Design review of a nanobody against a DUF4412 domain-containing protein

The target was a DUF4412 domain-containing protein from Bacteroidota, with this sequence: MKKYFFLFALALPLSLWAQYLLPNEEIIYSFETKAGKKMTLVKDKQDEYIQYRFGSKNHVDMEFPAERTKDSWKKFKYKSYMRGGGKQNAAMELNYLTFTNKGYQYQLYKTYYAEDGSYNTGITVTDSKGKETEIPGIYKTIKGCICNLEESALIEKEDTGL

The starting nanobody, numbered sequentially rather than by an antibody scheme, was: QLQLVESGGGLVQAGGSLRLSCTASGFTLAMGWFRQGPGKEREFVASIDLFRGKTYYADSVKGRFTISRDNAKNTLYLQMNSLKSEDTAVYYCAASPRASPLGATEPSDFKYWGKGTRVTVSS

Structure prediction before any mutation:
């Protein structure tokens, strides 16, 4: 009985249960999309890798990068801009994580504009011809924050020029 | 209230070149150019997302027009080459204090507008 239960746990329930979170992983950022999909950005608890996942609850459409190695951190670029509010300008927070997979550019974003109190998350996908498509997220389903990558020495930071 | 002041319009012969400028009085995350020809609706020409550093062009101007920004001068440029008579229009600078997840290519994507500068392309 234990070896059959162990086989079911290893082969099926654990794999399905941990599709977006393995035992060695923690969530950096996740949200549900308006189209009923889920984005999950995870890392190894000891920073051995980072991985982007997109799909449904029981099926992953894309994992990036495919390799769970230290080199995975170099596949991503993080860009942020934060401004505190003042008399002349409203506060804002802009956080973008970018990678390229098979000629498509993916920009994972989380933004806040105090001007109108708007909060937004989602993914912009740019194809090889430069056409952009938005996958809007449901803000209140967010777990974690892309902003936690600001402190990481493993991920490349881009300047905004702002 | 952000102010946009266009300049550089004028009369130019077909095949010639012209450079439009637009100076913004405050912070922007997107800027662009629209134009309105005689008897026509306002149409998108080009835009730039200043946060992502991406540029966008209407199909009718690709390869002929180049949008750019001088951040130090807070000035947007439109370099117009190989001008055609159908490029005759009033050109409007537009700006937004927000970035869009997609390229800003619709009038509704822009909160602030300049008064326009006229470009006339003669045969």
């Amino acid at each position: 009985m234990k070896k059959y239960f162990f086989l079911f746990a290893l082969a099926l329930p654990l794999s399905l249960w941990a599709q977006y979170l393995l035992p060695n992983e923690e969530i950096i950022y996740s949200f549900e999309t308006k189209a009923g999909k889920k984005m999950t950005l995870v890392k190894d608890k000891q920073d051995e890798y980072i991985q982007y996942r997109f799909g449904s609850k029981n099926h992953v459409d894309m994992e990036f990068p495919a390799e769970r190695t230290k080199d995975s951190w170099k596949k991503f670029k993080y860009k942020s801009y934060m401004r505190g509010g003042g008399k002349q300008n409203a506060a804002m927070e802009l956080n973008y994580l970018t990678f390229t997979n098979k000629g498509y550019q993916y920009q994972l974003y989380k933004t806040y504009y105090a001007e109108d109190g708007s909060y937004n998350t989602g993914i912009t996908v740019t194809d090889s011809k430069g056409k952009e498509t938005e996958i809007p997220g449901i803000y209140k389903t967010i777990k974690g924050c892309i902003c936690n990558l600001e402190e990481s020495a493993l991920i490349e930071k881009e300047d905004t020029g702002l | 209230q952000l102010q946009l002041v266009e300049s550089g319009g004028g009369l130019v012969q077909a095949g010639g070149s012209l450079r439009l400028s637009c100076t913004a009085s405050g912070f922007t995350l997107a800027m662009g150019w629209f134009r309105q020809g005689p008897g026509k609706e306002r149409e998108f020409v080009a835009s730039i997302d200043l946060f992502r550093g991406k540029t966008y062009y209407a199909d009718s101007v690709k390869g002929r027009f180049t949008i750019s920004r001088d951040n130090a001068k807070n000035t947007l440029y439109l370099q117009m080459n190989s001008l055609k008579s159908e490029d005759t229009a009033v050109y409007y600078c537009a700006a937004s204090p927000r970035a869009s997840p997609l390229g800003a290519t619709e009038p509704s994507d822009f909160k602030y507008w300049g008064k326009g500068t006229r470009v006339t392309v003669s045969s």

All structures and binding effects described here were computed, and would need experiments to confirm them.

The first variant made P97S and L102Y in the binder's CDR3 loop, and their predicted effect on binding was detrimental relative to the start. L102 had rested along target residues E132, T133 and E134, whereas tyrosine kept only E134, suggesting that the large ring fitted this strand poorly. Position 97 stayed at the fringe of the interface.

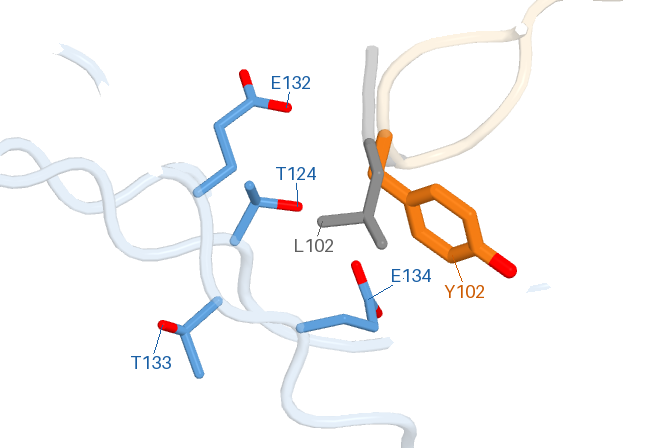
L102Y, with the old side chain in gray, the new one in orange and target residues T124, E132, T133 and E134 in blue. The close-ups each come from a single predicted structure, whose polar contacts are dashed; only those that persist from model to model count as bonds in the text.

F27L in CDR1 and F51R in CDR2, compared with the starting design, came out far worse in predicted binding. Binder F27 had contacted target Y81, R83, M92 and L162, while F51 occupied a largely hydrophobic patch around target Y81, L94 and Y96. The variant could not be placed reliably. A positive charge in that patch, beside target K79, was a plausible cause, although neither mutation was tested alone.

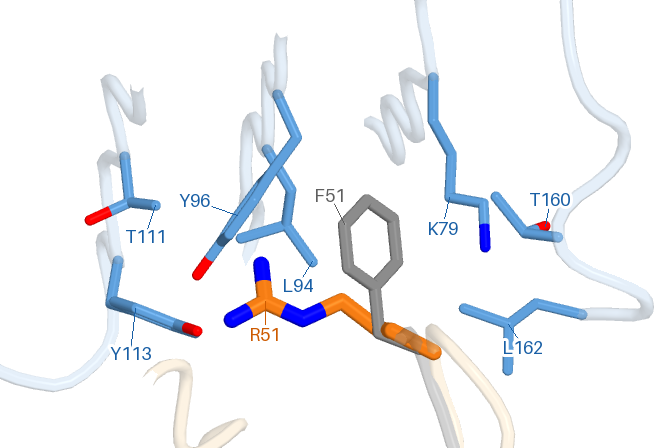
F51R laid onto the earlier design's pose, near target K79, L94 and Y96.

For binding to the target, F51L, R52N, Y56F and G103L together were predicted to be very harmful. Binder R52, Y56 and G103 had all engaged target E132, through a salt bridge, a hydrogen bond and a backbone hydrogen bond respectively. Removing the charge and the hydroxyl probably undermined that network, but there was no dependable model of the new complex to check.

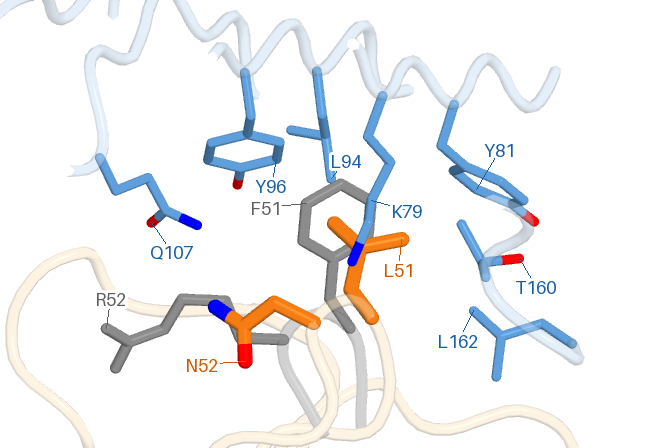
F51L and R52N with target K79, Y81, Y96 and Q107.

Given R52N and R98K, the next variant was expected to fall short of the starting design in binding. Lysine at 98 preserved arginine's contacts with target Y113, D116 and S118. The short, neutral N52, however, lost the packing against target Y96, the hydrogen bond to Q107 and the salt bridge with E132, making it the likelier source of the loss.

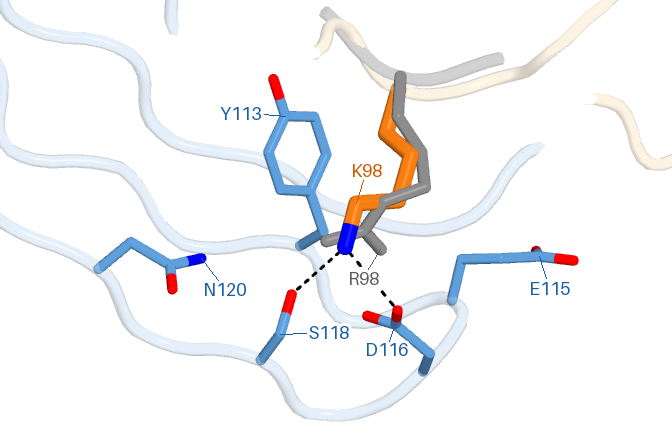
R98K beside target Y113, D116 and S118.

A variant with R52Y and P101S was modelled as binding less tightly than the start. Binder Y52 lay against target Y96 and Y109 but did not replace arginine's polar bonds to Q107 and E132. Binder S101 still hydrogen-bonded to target T124, yet gave up proline's packing against Y109 and E134. Either loss could have mattered.

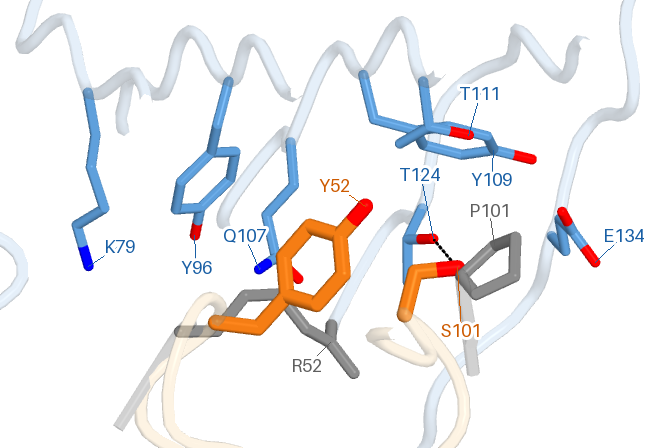
R52Y and P101S with target Y96, Q107, Y109 and T124.

The computed effect of L29E, R52F, R98I and L102I on binding was severely detrimental, and no trustworthy complex emerged. Binder L29 had sat among target M92, L94, Y113 and L162, presumably an unwelcoming setting for a carboxylate. Replacing both arginines also removed the charges that had paired with target E132 and D116.

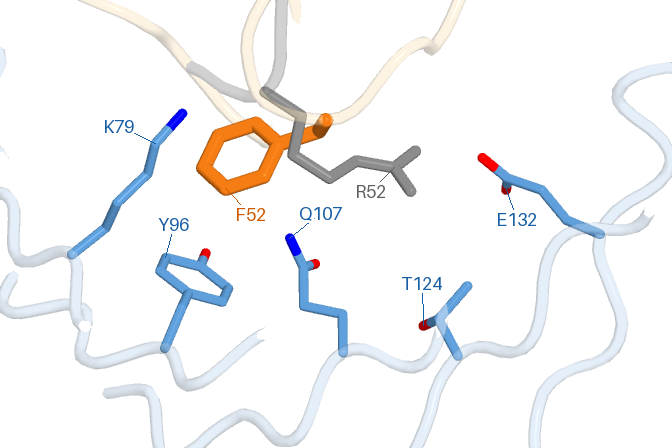
R52F near target Y96, Q107 and E132.

Set against the starting design, G53D with K111E gave better predicted binding, and this became the best design so far. Binder G53 had made no lasting contact, whereas aspartate formed a salt bridge from CDR2 to target K79. At the end of CDR3, E111 gave up the bridge that K111 had made with target E115. The new charge pair probably outweighed that loss and some lost CDR1 packing, though the mutations were never separated.

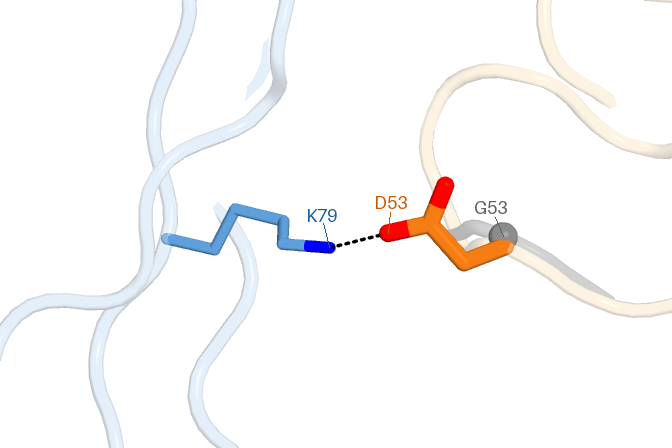
G53D beside target K79.

On that background, L29M, F51Y, R98L and G103H were predicted to do great harm to binding. The variant's position on the target was uncertain, so only the old contacts offered clues. Leucine could not reproduce the salt bridge from binder R98 to target D116, tyrosine added a hydroxyl at the hydrophobic patch, and histidine may have crowded the backbone's approach to target E132.

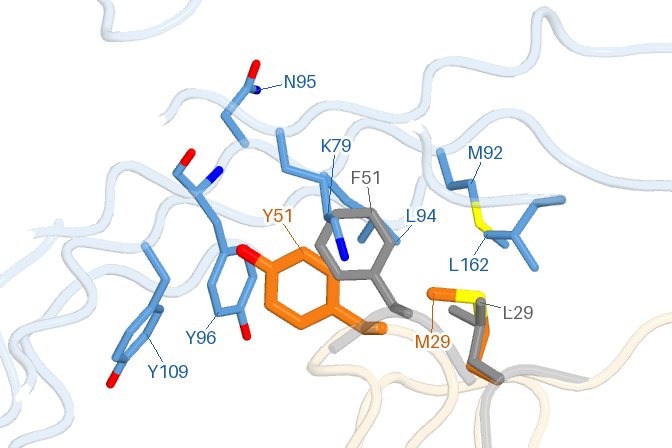
F51Y and L29M laid onto the earlier design's pose, near target M92, L94 and Y96.

With L50I, A99V, S100P and L102V, binding was expected to fall below that of the best design so far. Binder I50 gained a backbone hydrogen bond to target G161 and contact with L162, V99 reached target Y96, and V102 traded leucine's packing for a backbone bond to target E132. But the binder shifted, separating its F51 from target S80 and Y81 and its L29 from target L94. Proline may have reshaped CDR3, although its effect was not isolated.

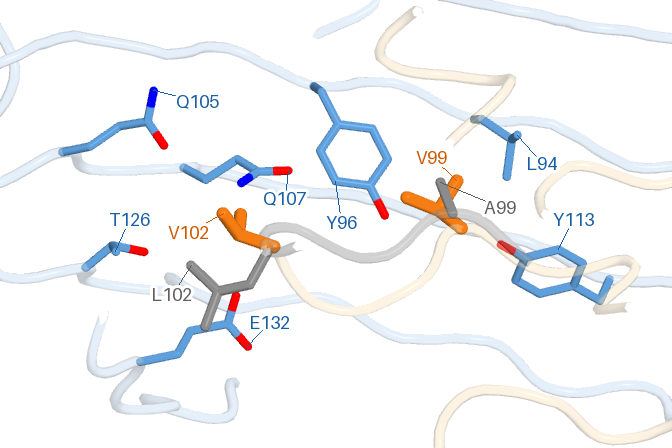
L102V and A99V near target Y96, Y113 and E132, with the old binder laid onto the new pose.

The F51I and A99V variant was predicted to bind about as tightly as the best design so far, and was not carried forward. Isoleucine kept the backbone bond to target K79 and the packing against Y81, L94, Y96 and T160, while exchanging S80 for L162. Valine kept alanine's backbone bond to target Y113. An aromatic ring at binder position 51 therefore seemed dispensable.

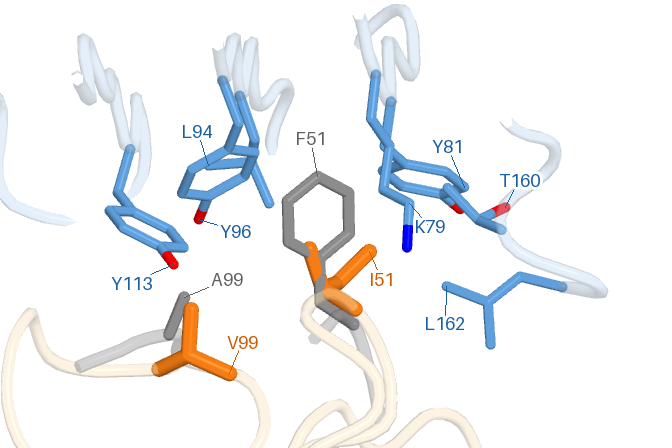
F51I and A99V with target Y81, L94, Y96 and Y113.

The effect of F51V with L102Y on predicted binding was strongly unfavorable, leaving no credible bound arrangement. Valine may have been too small to cover target Y81, L94 and Y96 as phenylalanine had. However, tyrosine at binder position 102 had already lost contacts in the first variant, so both mutations were suspect.

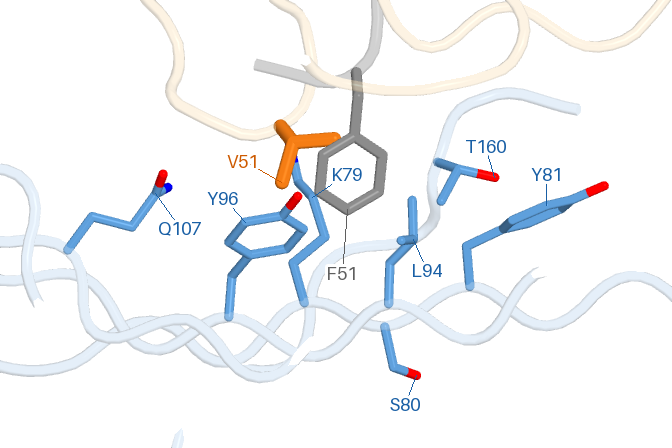
F51V among target S80, Y81, L94 and Y96.

F27Y, K54S, P97T and P101H, compared with the best design so far, were far worse in computed binding, and the complex could not be modelled with confidence. Serine removed the charge that binder K54 had offered target E132. Histidine replaced the compact P101, which had fitted against target Y109 and E134 with its backbone bonded to T124. Losing both prolines may also have loosened CDR3.

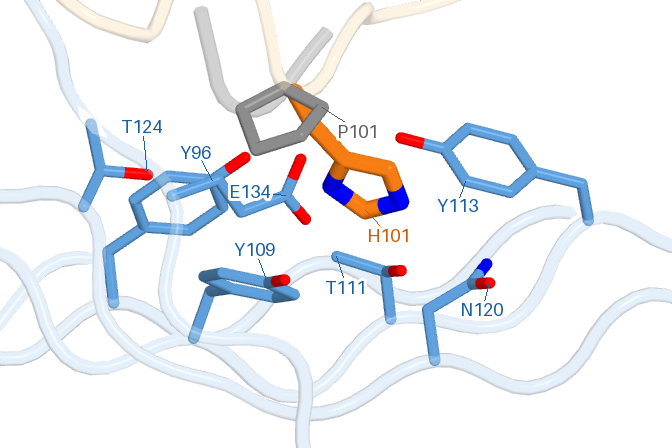
P101H near target Y109, T124 and E134.

For binding to the target, A99V with L102V was predicted to be beneficial, and both mutations joined the best design so far. The contacts did not explain the gain: V99 retained the backbone bond to target Y113, and V102 touched only target E132, where leucine had also reached T133 and E134. The same pair had fared worse alongside L50I and S100P, which suggested that those companions, or the combination, had caused the earlier setback.

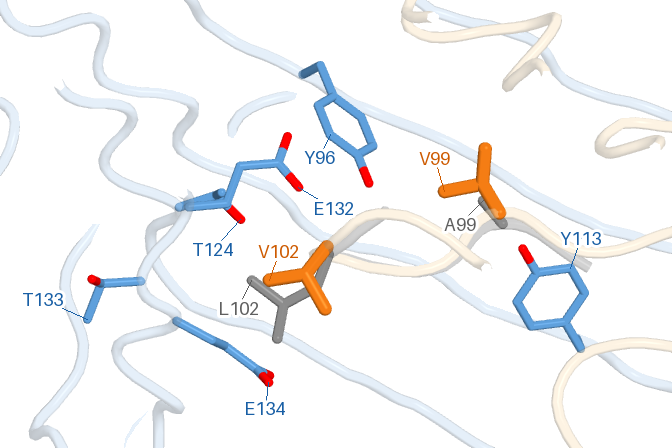
L102V and A99V with target Y113, E132, T133 and E134.

Given A30I, L50I, F51M and E106K, the next variant was expected to surpass the best design so far in binding, and all four were kept. Binder L50 had only grazed target T160, whereas I50 packed against L162 and took over from position 51 the backbone bond to target K79. The flexible, nonpolar M51 covered target S80, Y81, L94, Y96 and T160. Nearby, binder R52 engaged target Q107 more fully, although binder K54 lost its bonds to T126 and E132. Positions 30 and 106 made no stable contact before or after, so a better seating of CDR2 was the likeliest explanation.

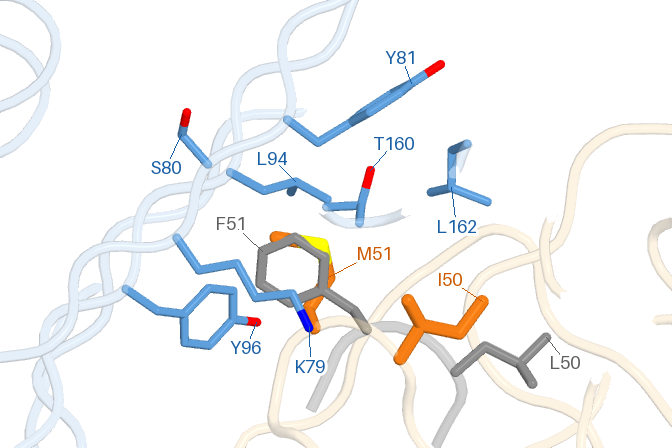
F51M and L50I among target K79, Y81, L94 and L162.

A variant carrying I50L, M51I, S100V and G103A was modelled as binding less tightly than the best design so far. Binder L50 again made only glancing contact, the backbone bond to target K79 returned to position 51, and binder R52 lost its added contacts with target Q107. V100 made no lasting contact, and A103 kept the backbone bond to target E132. Undoing the CDR2 arrangement probably cost more than was recovered when binder K54 regained its salt bridge to E132.

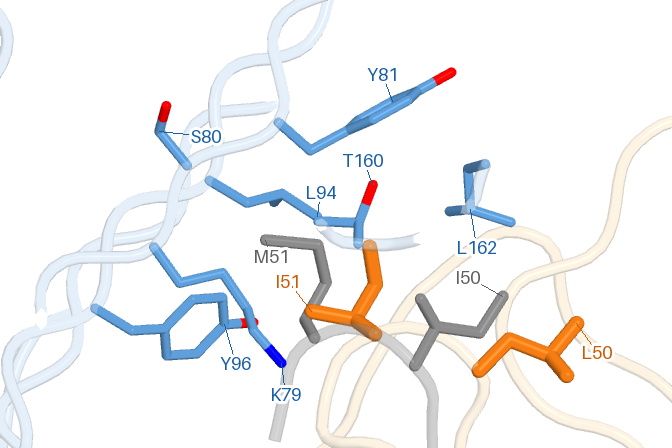
M51I and I50L with target K79, Y81, T160 and L162.

The best design overall carried A30I, L50I, F51M, G53D, A99V, L102V, E106K and K111E. It was predicted to bind far better than the start, with a confidently modelled interface, and its sequence was: QLQLVESGGGLVQAGGSLRLSCTASGFTLIMGWFRQGPGKEREFVASIDIMRDKTYYADSVKGRFTISRDNAKNTLYLQMNSLKSEDTAVYYCAASPRVSPVGATKPSDFEYWGKGTRVTVSS

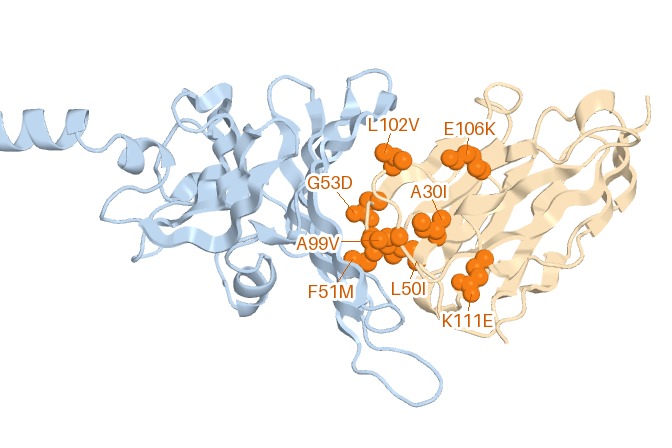
The whole final complex, with the target in pale blue, the binder in pale orange and side chains that differ from the start as orange spheres.

The predictions favored a binder that covered the hydrophobic face of the target's strands and paired with the charges around it. Target Y81, L94 and Y96 suited a sizeable nonpolar residue at binder position 51. Phenylalanine and isoleucine were both accommodated, and the best design used methionine beside I50. Binder F27 and L29 extended this nonpolar surface. Around it, the favored pairings were binder D53 with target K79, binder R52 with target Q107 and E132, and binder R98 with target E115 and D116. Target E132 also received hydrogen bonds from binder Y56 and the G103 backbone. In CDR3, the predictions preferred compact nonpolar residues, with valines at 99 and 102 and proline at 101.

The predictions argued against replacing binder R52, and against arginine, tyrosine or valine at 51, a charge at 29, an uncharged residue at 98, proline at 100, tyrosine at 102 and bulky residues at 103. Every variant combined mutations, so these cautions remained inferences about the individual positions.